The binder covered a largely helical surface of a DeoR-family transcriptional regulator from Rhodobacterales, where hydrophobic patches lie among polar side chains and bordering loops.

Target sequence: MSKYEKEILDTVALHGTVSVMALADQLKVTDQTIRRIVKPMVERGEIRKVHGAIVAVNESNDPPLTKRLVANRQEKAIIARTVAEVVPNGATLAIDTGSTSSFVAQALSQHRDLTVVTNSAHIAAVLALSEGNQVYMAGTQLRSHDGAAFDQSAFEVVSRFTVDMTILSASLVHPELGFLANDQHEVDMAIAMSRIADRRIMAVDHSKWMARKANAPLRMPVMRPDDILVTDRAPDAAYDDLLADLDLRLPRH

Starting binder: MSVLERMTKEELKEVGQILYAMLLAQGKVDKKEVQEIFEKILDADKEEAYKLVEELVRMLRKNQ

The two are predicted to dock like this:
Amino acid sequence: MSKYEKEILDTVALHGTVSVMALADQLKVTDQTIRRIVKPMVERGEIRKVHGAIVAVNESNDPPLTKRLVANRQEKAIIARTVAEVVPNGATLAIDTGSTSSFVAQALSQHRDLTVVTNSAHIAAVLALSEGNQVYMAGTQLRSHDGAAFDQSAFEVVSRFTVDMTILSASLVHPELGFLANDQHEVDMAIAMSRIADRRIMAVDHSKWMARKANAPLRMPVMRPDDILVTDRAPDAAYDDLLADLDLRLPRH
Amino acid sequence: MSVLERMTKEELKEVGQILYAMLLAQGKVDKKEVQEIFEKILDADKEEAYKLVEELVRMLRKNQ
């Protein structure tokens, strides 16, 4: 490992995300030189490159879903109830995987006559037992850390639906970059679900408004006018432009 | 015809693990009771695992 490669790894590990320009300044080389040095590092999977920035790669995957279910659980439960209030009985839904989506599925278990496509086995299980529901599992190869499918058949199944709403979440919300995530498969599925839906419901708790660029470099699908944003706490004014056309829903209390 | 009836034994165990974690995160259930159900799922055949998973789902719904 070269001196430059080691310093890039150490800097990215310390800060999580660092610009190519900042690395160039630190190493006293050109941006082009940094891009040349990092290219093989990206190809080896040691770092990621996103929009002129170098991003740390976690040696482990995201925390298991079981750990994420505990984090901010009260906020996620409040958000899930607010989502359930927006969703009528008889709705057709696409629901992705995630801890927030898990709370939403629980809140929706009191609904009837839903049509649901999901790539999450436990979300399918939670919703399949409600009266009149028709639940479709998209995909067959489940990931061990969250029980969700991202194989080609999952995308094929999703693509065959048209739904009233898709329910999405995000790892982070940046005022300029929008809703962000840290897993490419999850972003790809969110894009697929957004494509088949009339409206998107984006559900995020207030911890996501405190942008930590290092944790979520991938862009979720772009929200459209009159799509719904559900959160437990409105963000500060820095987010006004991002949220201007969205239907913001807050819990009543 | 339900999606649960189509799941393999290993899929039902994975679902059971997550449902168990969801019930514990709620904090509204007897931890010992839920743990006993989950432990039975780990050793169950497919038909028994299916019934135990359904029981966990019903517990989750009741505590809504």
């Amino acid at each position: 490992m070269s001196k430059y490669e080691k310093e890039i790894l150490d800097t990215v590990a310390l800060h999580g995300t660092v610009s190519v320009m900042a690395l160039a300044d630190q190493l006293k080389v050109t941006d082009q030189t940094i891009r040349r040095i990092v290219k093989p590092m990206v190809e080896r999977g040691e770092i990621r490159k996103v929009h002129g920035a170098i991003v740390a790669v976690n040696e482990s995957n995201d925390p298991p879903l079981t750990k994420r279910l505990v984090a901010n659980r009260q906020e996620k439960a409040i958000i899930a109830r607010t989502v359930a209030e927006v969703v009528p009985n008889g709705a057709t839904l696409a629901i992705d995987t995630g801890s927030t989506s898990s709370f939403v599925a629980q809140a929706l278990s009191q609904h009837r006559d839903l049509t649901v496509v999901t790539n999450s086995a436990h979300i399918a299980a939670v919703l399949a037992l409600s009266e009149g529901n028709q639940v479709y599992m998209a995909g067959t190869q489940l990931r061990s850390h969250d029980g969700a499918a991202f194989d080609q058949s999952a995308f094929e199944v999703v693509s065959r639906f048209t739904v009233d709403m898709t329910i999405l979440s995000a790892s982070l919300v940046h005022p300029e970059l929008g809703f962000l995530a840290n897993d490419q498969h999850e972003v790809d599925m969110a894009i697929a679900m957004s494509r088949i839906a009339d409206r998107r419901i984006m559900a995020v708790d207030h911890s996501k408004w405190m942008a930590r660029k290092a944790n979520a470099p991938l862009r979720m699908p772009v929200m459209r006018p009159d799509d719904i944003l559900v959160t437990d706490r409105a963000p500060d004014a820095a987010y006004d432009d991002l949220l201007a056309d969205l239907d913001l829903r807050l819990p009543r209390h | 015809m339900s999606v649960l009836e189509r799941m393999t034994k290993e899929e039902l165990k994975e679902v059971g693990q997550i449902l168990y974690a969801m019930l514990l995160a709620q904090g509204k259930v007897d931890k010992k009771e839920v743990q006993e159900i989950f432990e039975k799922i780990l050793d169950a055949d497919k038909e028994e695992a299916y019934k135990l998973v359904e029981e966990l789902v019903r517990m989750l719904r009741k505590n809504q």

The binder's first helix ran across the target's Leu65, Ala121 and His122, its third helix met Ala125, Val126 and Leu129, and its C-terminus lay by Gln106. All structures and binding effects here are computed and would need testing at the bench.

## Positions 14, 18 and 64

Glu14→Asp, Ile18→Gln and Gln64→Asn were predicted to destabilize the complex greatly. No reliable pose emerged, so new contacts could not be read. Ile18 had rested against the target's Leu65, His122 and Asp146, and putting a polar amide beside that leucine may have been costly.

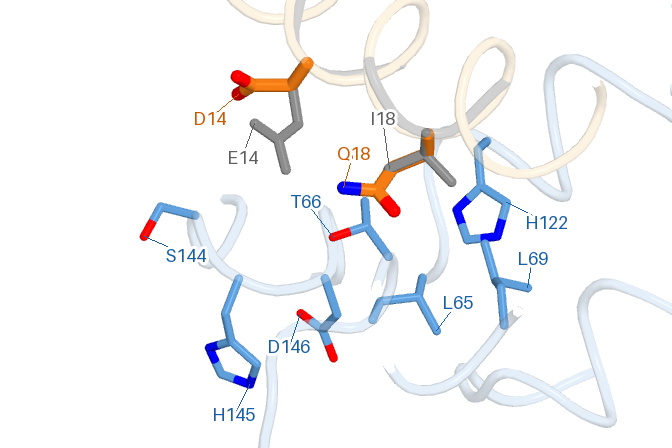
Ile18→Gln and Glu14→Asp laid onto the earlier pose near target Leu65, His122 and Asp146, with old side chains gray, new ones orange and target residues blue. Throughout, dashed lines are the polar contacts of just the one model drawn; the description keeps to bonds found in a majority of the models.

## Positions 14, 18 and 64 again

With Glu14→Ile, Ile18→Leu and Gln64→Asn, the modelled interaction got much stronger. Glu14 had only grazed a target loop, whereas Ile14 packed against its Ser144. Leu18 kept isoleucine's partners. Asn64 gave up target Ala107 and Gln110 but hydrogen-bonded to the backbone of Gln106. Since Asn64 appeared in both variants so far, the contrast points to hydrophobic side chains at 14, 18 or both. This became the running best.

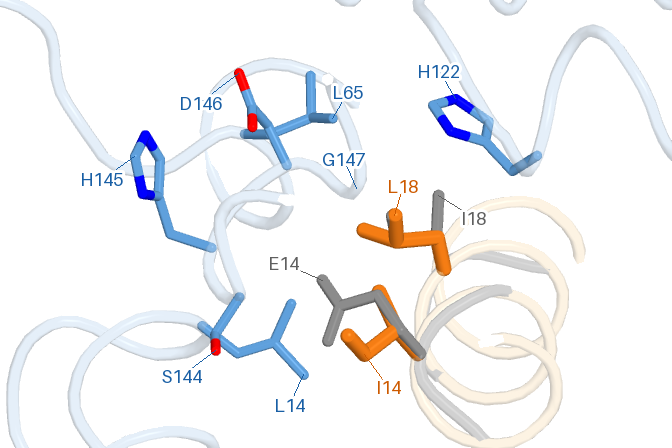
Ile18→Leu and Glu14→Ile near target Leu65, His122 and Ser144, with the old binder laid onto the new pose.

## Position 22

Met22→Trp had an essentially neutral predicted effect. The indole kept methionine's contacts with target Leu69 and Ser102 and also reached Phe103, Gln106 and His122. There was evidently room for a large ring, but the wider contact brought no clear gain, and methionine stayed.

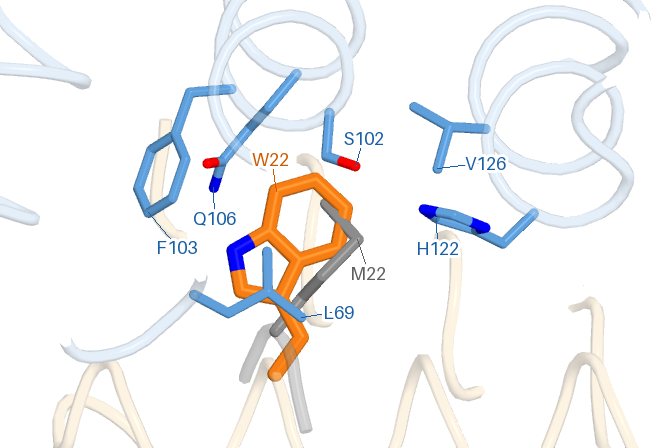
Met22→Trp among target Leu69, Ser102, Phe103, Gln106 and His122.

## Positions 54, 60 and 63

The calculation strongly disfavored Glu54→Ser, Leu60→Ala and Asn63→Asp. Ser54 lost glutamate's packing against target Leu129. Ala60 kept the backbone hydrogen bond to target Gln106, and position 63 remained peripheral. Nearby, the binder's Val57 lost target Val126 and its Asn64 lost Gln106, suggesting that the smaller side chains unsettled the third helix.

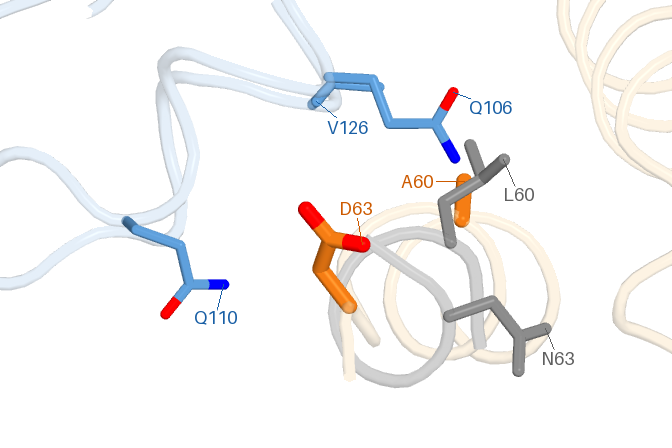
Leu60→Ala and Asn63→Asp beside target Gln106, Gln110 and Val126.

## Positions 22, 60 and 64

Met22→Asn, Leu60→Arg and Asn64→Asp made the modelled interaction much weaker. No dependable pose was found. Met22 had packed against target Leu69, which a short amide would cover poorly, while the other changes put charges where the binder had met the backbone of Gln106. Any of them could have been responsible.

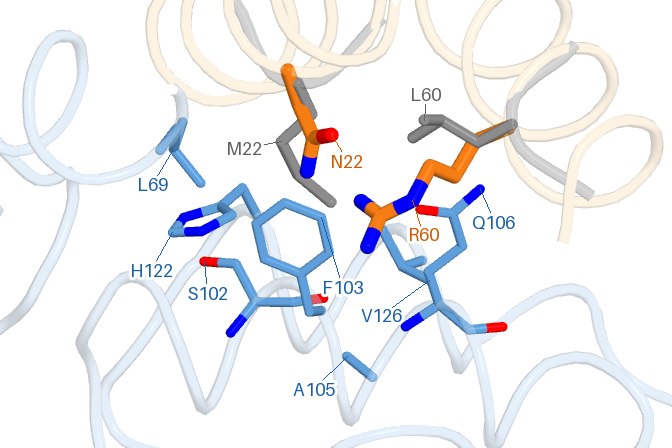
Met22→Asn and Leu60→Arg laid onto the earlier pose near target Leu69, Ser102 and Gln106.

## Position 11

Glu11→Gln was predicted to stabilize the complex. Glutamine preserved the packing against target Leu142 and added a hydrogen bond to the backbone of Thr140. An amide can donate to a backbone carbonyl where a carboxylate cannot, which probably explains the gain. Gln11 was carried into the running best.

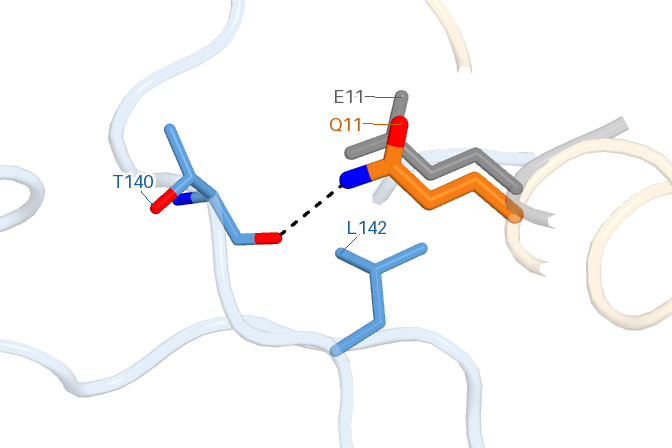
Glu11→Gln next to target Thr140 and Leu142.

## Positions 7, 18 and 26

Met7→Phe, Leu18→Ile and Gln26→Ser left the modelled interaction about as strong as before. Phe7 added target Met137 to the existing Ala121 contact, while the binder's Val3 lost Met137. Ile18 reached target Leu65, which Leu18 no longer touched in the running best. Ser26 traded the hydrogen bond to target Gln106 for one to Arg73, made through backbone. Gains and losses may have cancelled, and nothing was kept.

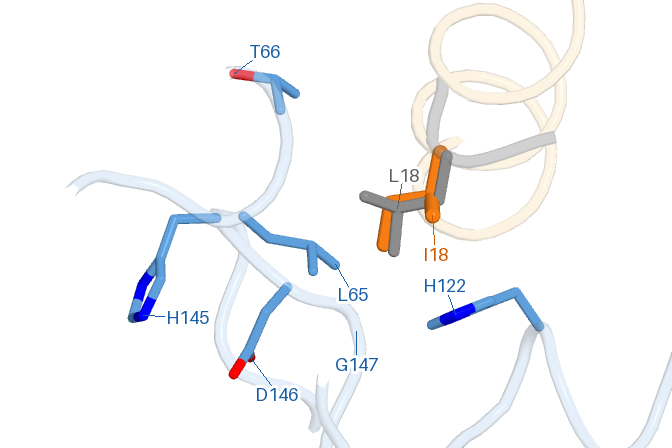
Leu18→Ile among target Leu65, His122 and Asp146.

## Positions 19, 57 and 61

For Leu19→Ile, Val57→Ser and Arg61→Lys, the predicted effect was strongly negative. Ile19 packed more firmly against target Val126, but Ser57 retained only Leu129 from valine's patch of Ala125, Val126 and Leu129. Lys61 touched target Ser130 without arginine's hydrogen bonds to that residue and the Ser109 backbone. Lysine preserves the charge, but apparently could not bridge these partners as the branched guanidinium had.

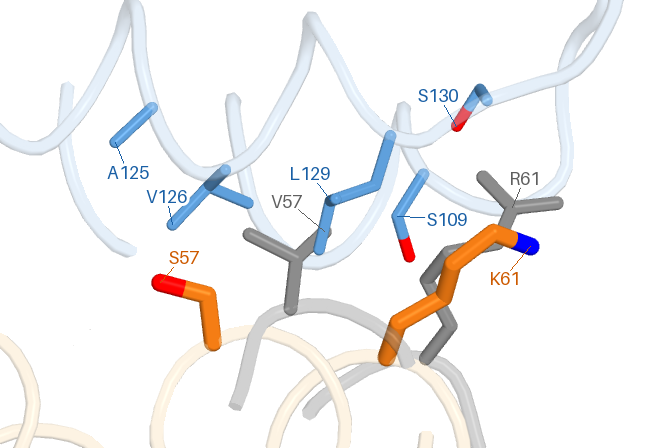
Arg61→Lys and Val57→Ser facing target Ser109, Val126, Leu129 and Ser130.

## Positions 19, 26 and 61

Leu19→Val, Gln26→Ile and Arg61→Pro were heavily disfavored by the calculation, which produced no trustworthy pose. Leu19 had made little contact, but isoleucine cannot reproduce Gln26's side-chain hydrogen bond to target Gln106. Proline is the likeliest culprit, since it removes arginine's hydrogen bonds and tends to break helices.

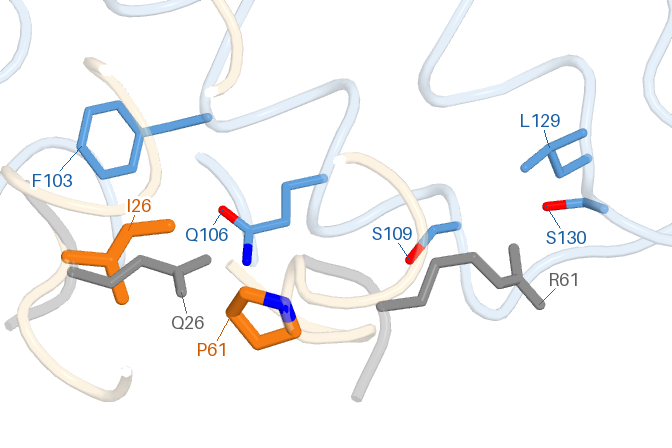
Arg61→Pro and Gln26→Ile laid onto the earlier pose near target Gln106, Ser109 and Ser130.

## Positions 15, 18 and 61

Val15→Leu, Leu18→His and Arg61→Ala were predicted to destabilize the complex severely. Leu15 extended valine's contacts to target Ala125, and His18 added Leu65 and a hydrogen bond to the His145 backbone. Ala61, however, lost hold of target Ser109 and Ser130, and the binder's Val3 and Leu4 shed contacts too. Losing arginine plausibly outweighed the additions, although it was not tested alone.

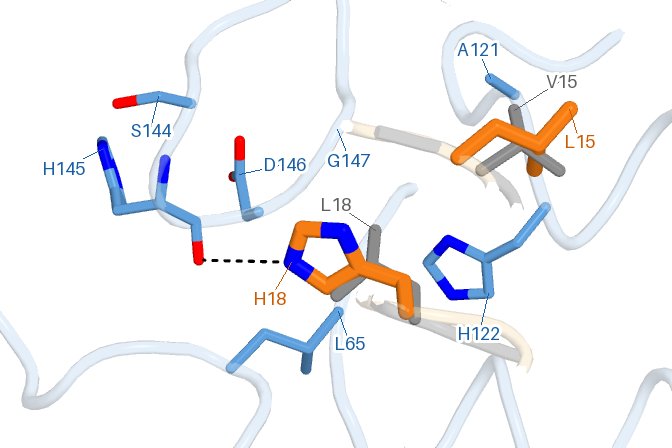
Leu18→His and Val15→Leu near target Leu65, Ala121, His122 and His145.

## Positions 2, 18 and 22

The modelled interaction got stronger with Ser2→Thr, Leu18→Ile and Met22→Trp. Position 2 made no lasting contact either way. Ile18 recovered target Leu65, and Trp22 reached beyond methionine's partners to Phe103 and Gln106, against which the binder's Leu60 now also packed. Ile18 and Trp22 had each appeared in a neutral variant, so they may work better together, though Thr2 cannot be excluded. All three entered the running best.

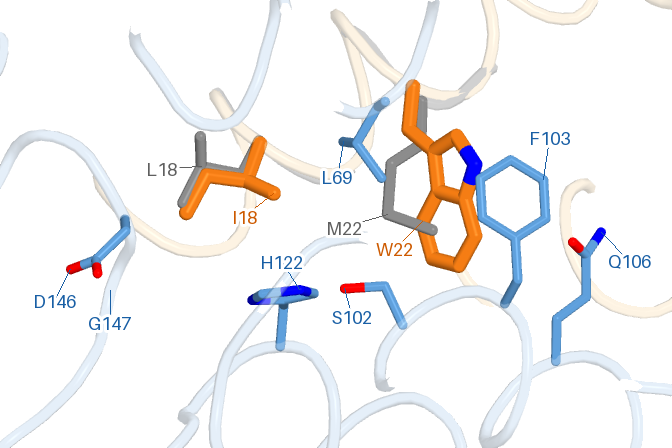
Leu18→Ile and Met22→Trp near target Leu69, Phe103, Gln106 and His122, with the old binder laid onto the new pose.

## Positions 14, 42 and 58

Ile14→Met, Leu42→Phe and Arg58→Lys had a negative predicted effect. Met14 spread from target Ser144 to Leu142 and Gly147. Phe42, at a previously uninvolved position in the second helix, met the target's Lys3, Tyr4, Glu7 and Leu27. Lys58 lost a marginal touch on target Leu129, and the binder's Leu60 stopped packing against Gln106. With the interface broader overall, the contacts do not readily explain the decline.

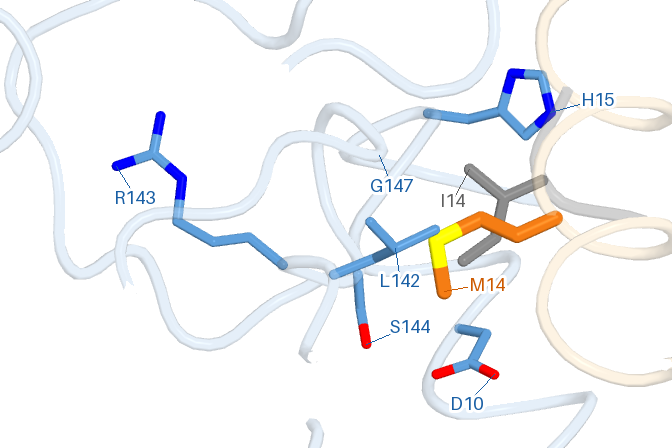
Ile14→Met beside target Leu142, Ser144 and Gly147.

## Position 26

Gln26→Ser was predicted to leave stability about unchanged. Serine gave up the hydrogen bond to target Gln106 and merely brushed Arg73. That bond therefore seems dispensable, perhaps because water competes for it. The running best kept glutamine.

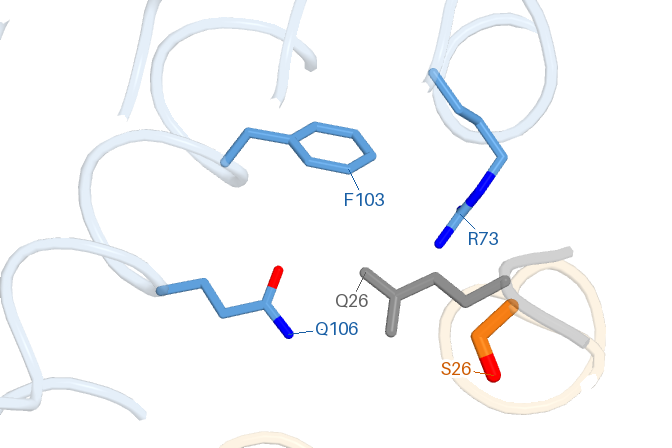
Gln26→Ser near target Arg73, Phe103 and Gln106.

## Positions 10, 19 and 43

The calculation was indifferent to Glu10→Asp, Leu19→Ile and Asp43→Ser. Ile19 settled against target His122, which leucine had only skimmed. Asp10 came just within reach of target Lys6, and position 43 stayed clear of the interface. These positions seemed to tolerate modest changes, and none was adopted.

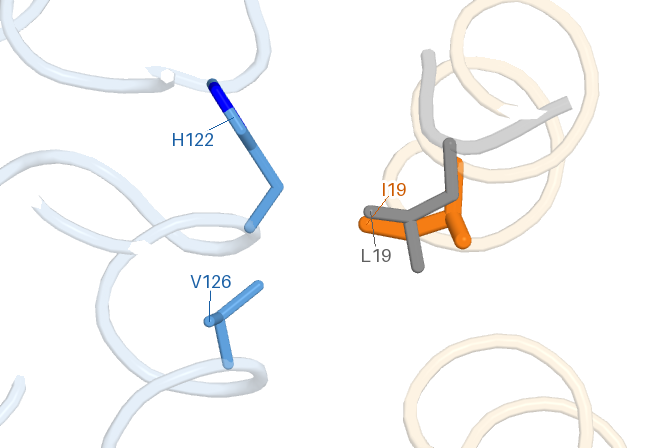
Leu19→Ile beside target His122 and Val126.

## Positions 14, 54 and 60

Ile14→Val, Glu54→Ala and Leu60→Tyr made the modelled interaction weaker. Val14 exchanged target Ser144 for Leu142, and Ala54 nearly lost Leu129. Tyr60 still hydrogen-bonded to target Gln106 and added Val126, but the binder's Trp22 came away from Phe103 and Gln106. The tyrosine may have crowded the indole, though either shortened side chain could also have contributed.

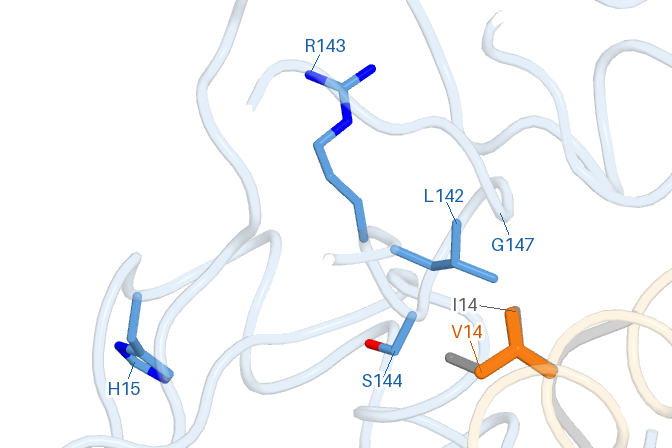
Ile14→Val by target Leu142, Ser144 and Gly147.

## Position 6

For Arg6→Ala, the predicted effect was negligible. Neither side chain held the target steadily, so this arginine appeared to add little, even though the binder's Val3 slipped off target Met137. The change was not kept.

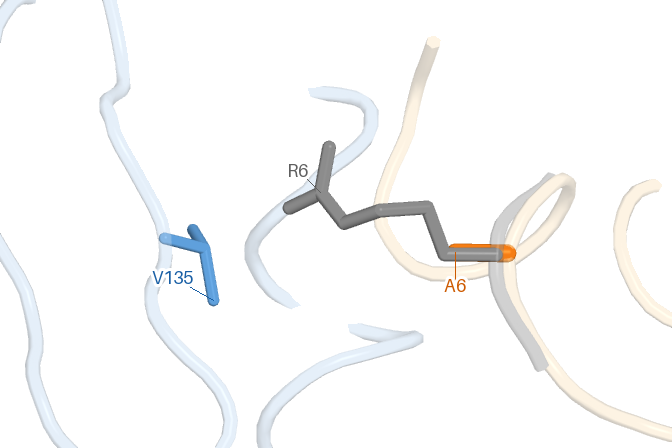
Arg6→Ala near target Val135.

## Positions 4, 14 and 26

Leu4→Gly, Ile14→Leu and Gln26→Val were strongly disfavored by the calculation. Gly4 lost the packing against target Ala125. Leu14 added target Leu142 and Gly147, while Val26 lost the hydrogen bond to Gln106. Serine had shown that bond to be expendable, so suspicion falls more on glycine, which removes a hydrophobic contact and could loosen the N-terminal loop.

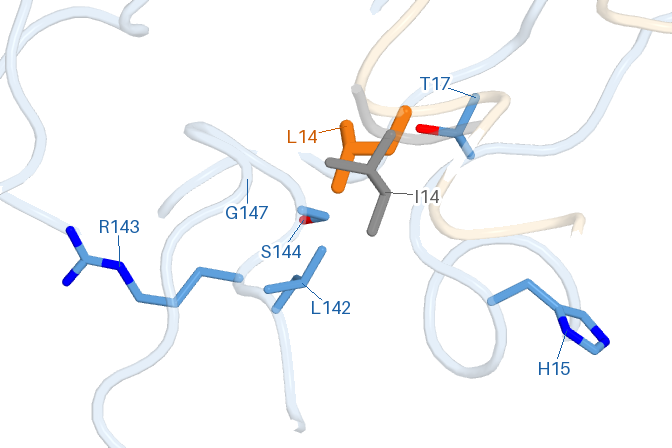
Ile14→Leu against target Leu142, Ser144 and Gly147.

## What this target wants

The best design overall carried Ser2→Thr, Glu11→Gln, Glu14→Ile, Met22→Trp and Gln64→Asn, with position 18 back at isoleucine. Its interface was confidently modelled, and its predicted binding was much stronger than that of the starting binder.

Final binder: MTVLERMTKEQLKIVGQILYAWLLAQGKVDKKEVQEIFEKILDADKEEAYKLVEELVRMLRKNN

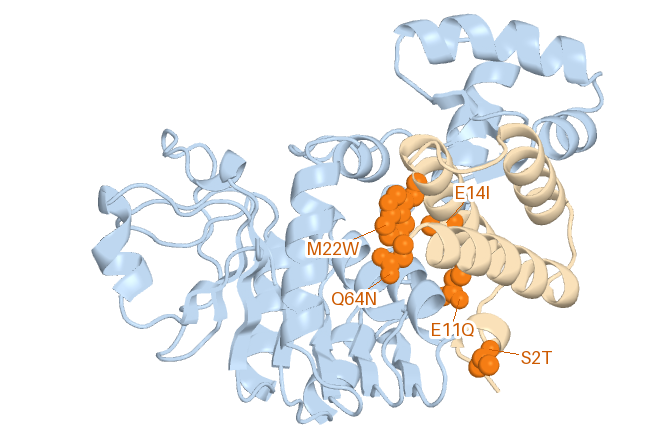
The whole final complex, with the target pale blue, the binder pale orange and side chains that differ from the start as orange spheres.

The predictions favor a hydrophobic face on the binder's first helix: Ile14 against target Ser144, Val15 against Ala121 and His122, Ile18 against Leu65 and His122, and methionine or tryptophan at 22 over Leu69. The binder's Leu4 and Val57 cover the patch around target Ala125, and a long side chain at 54 reaches Leu129.

The favored polar groups bond to the target's backbone: Gln11 to Thr140, Asn64 to Gln106, and Arg61 to Ser109, with a further bond to Ser130. Of these, only Gln11 was tested alone. Binder positions 6 and 26 tolerated alanine and serine, respectively.

The calculations argue against replacing Arg61, shortening positions 4, 54 or 57, and placing polar residues at 18 or 22, although these warnings all come from combined changes. Extra contact alone, including reaching the target's N-terminal region, did not reliably improve predicted binding.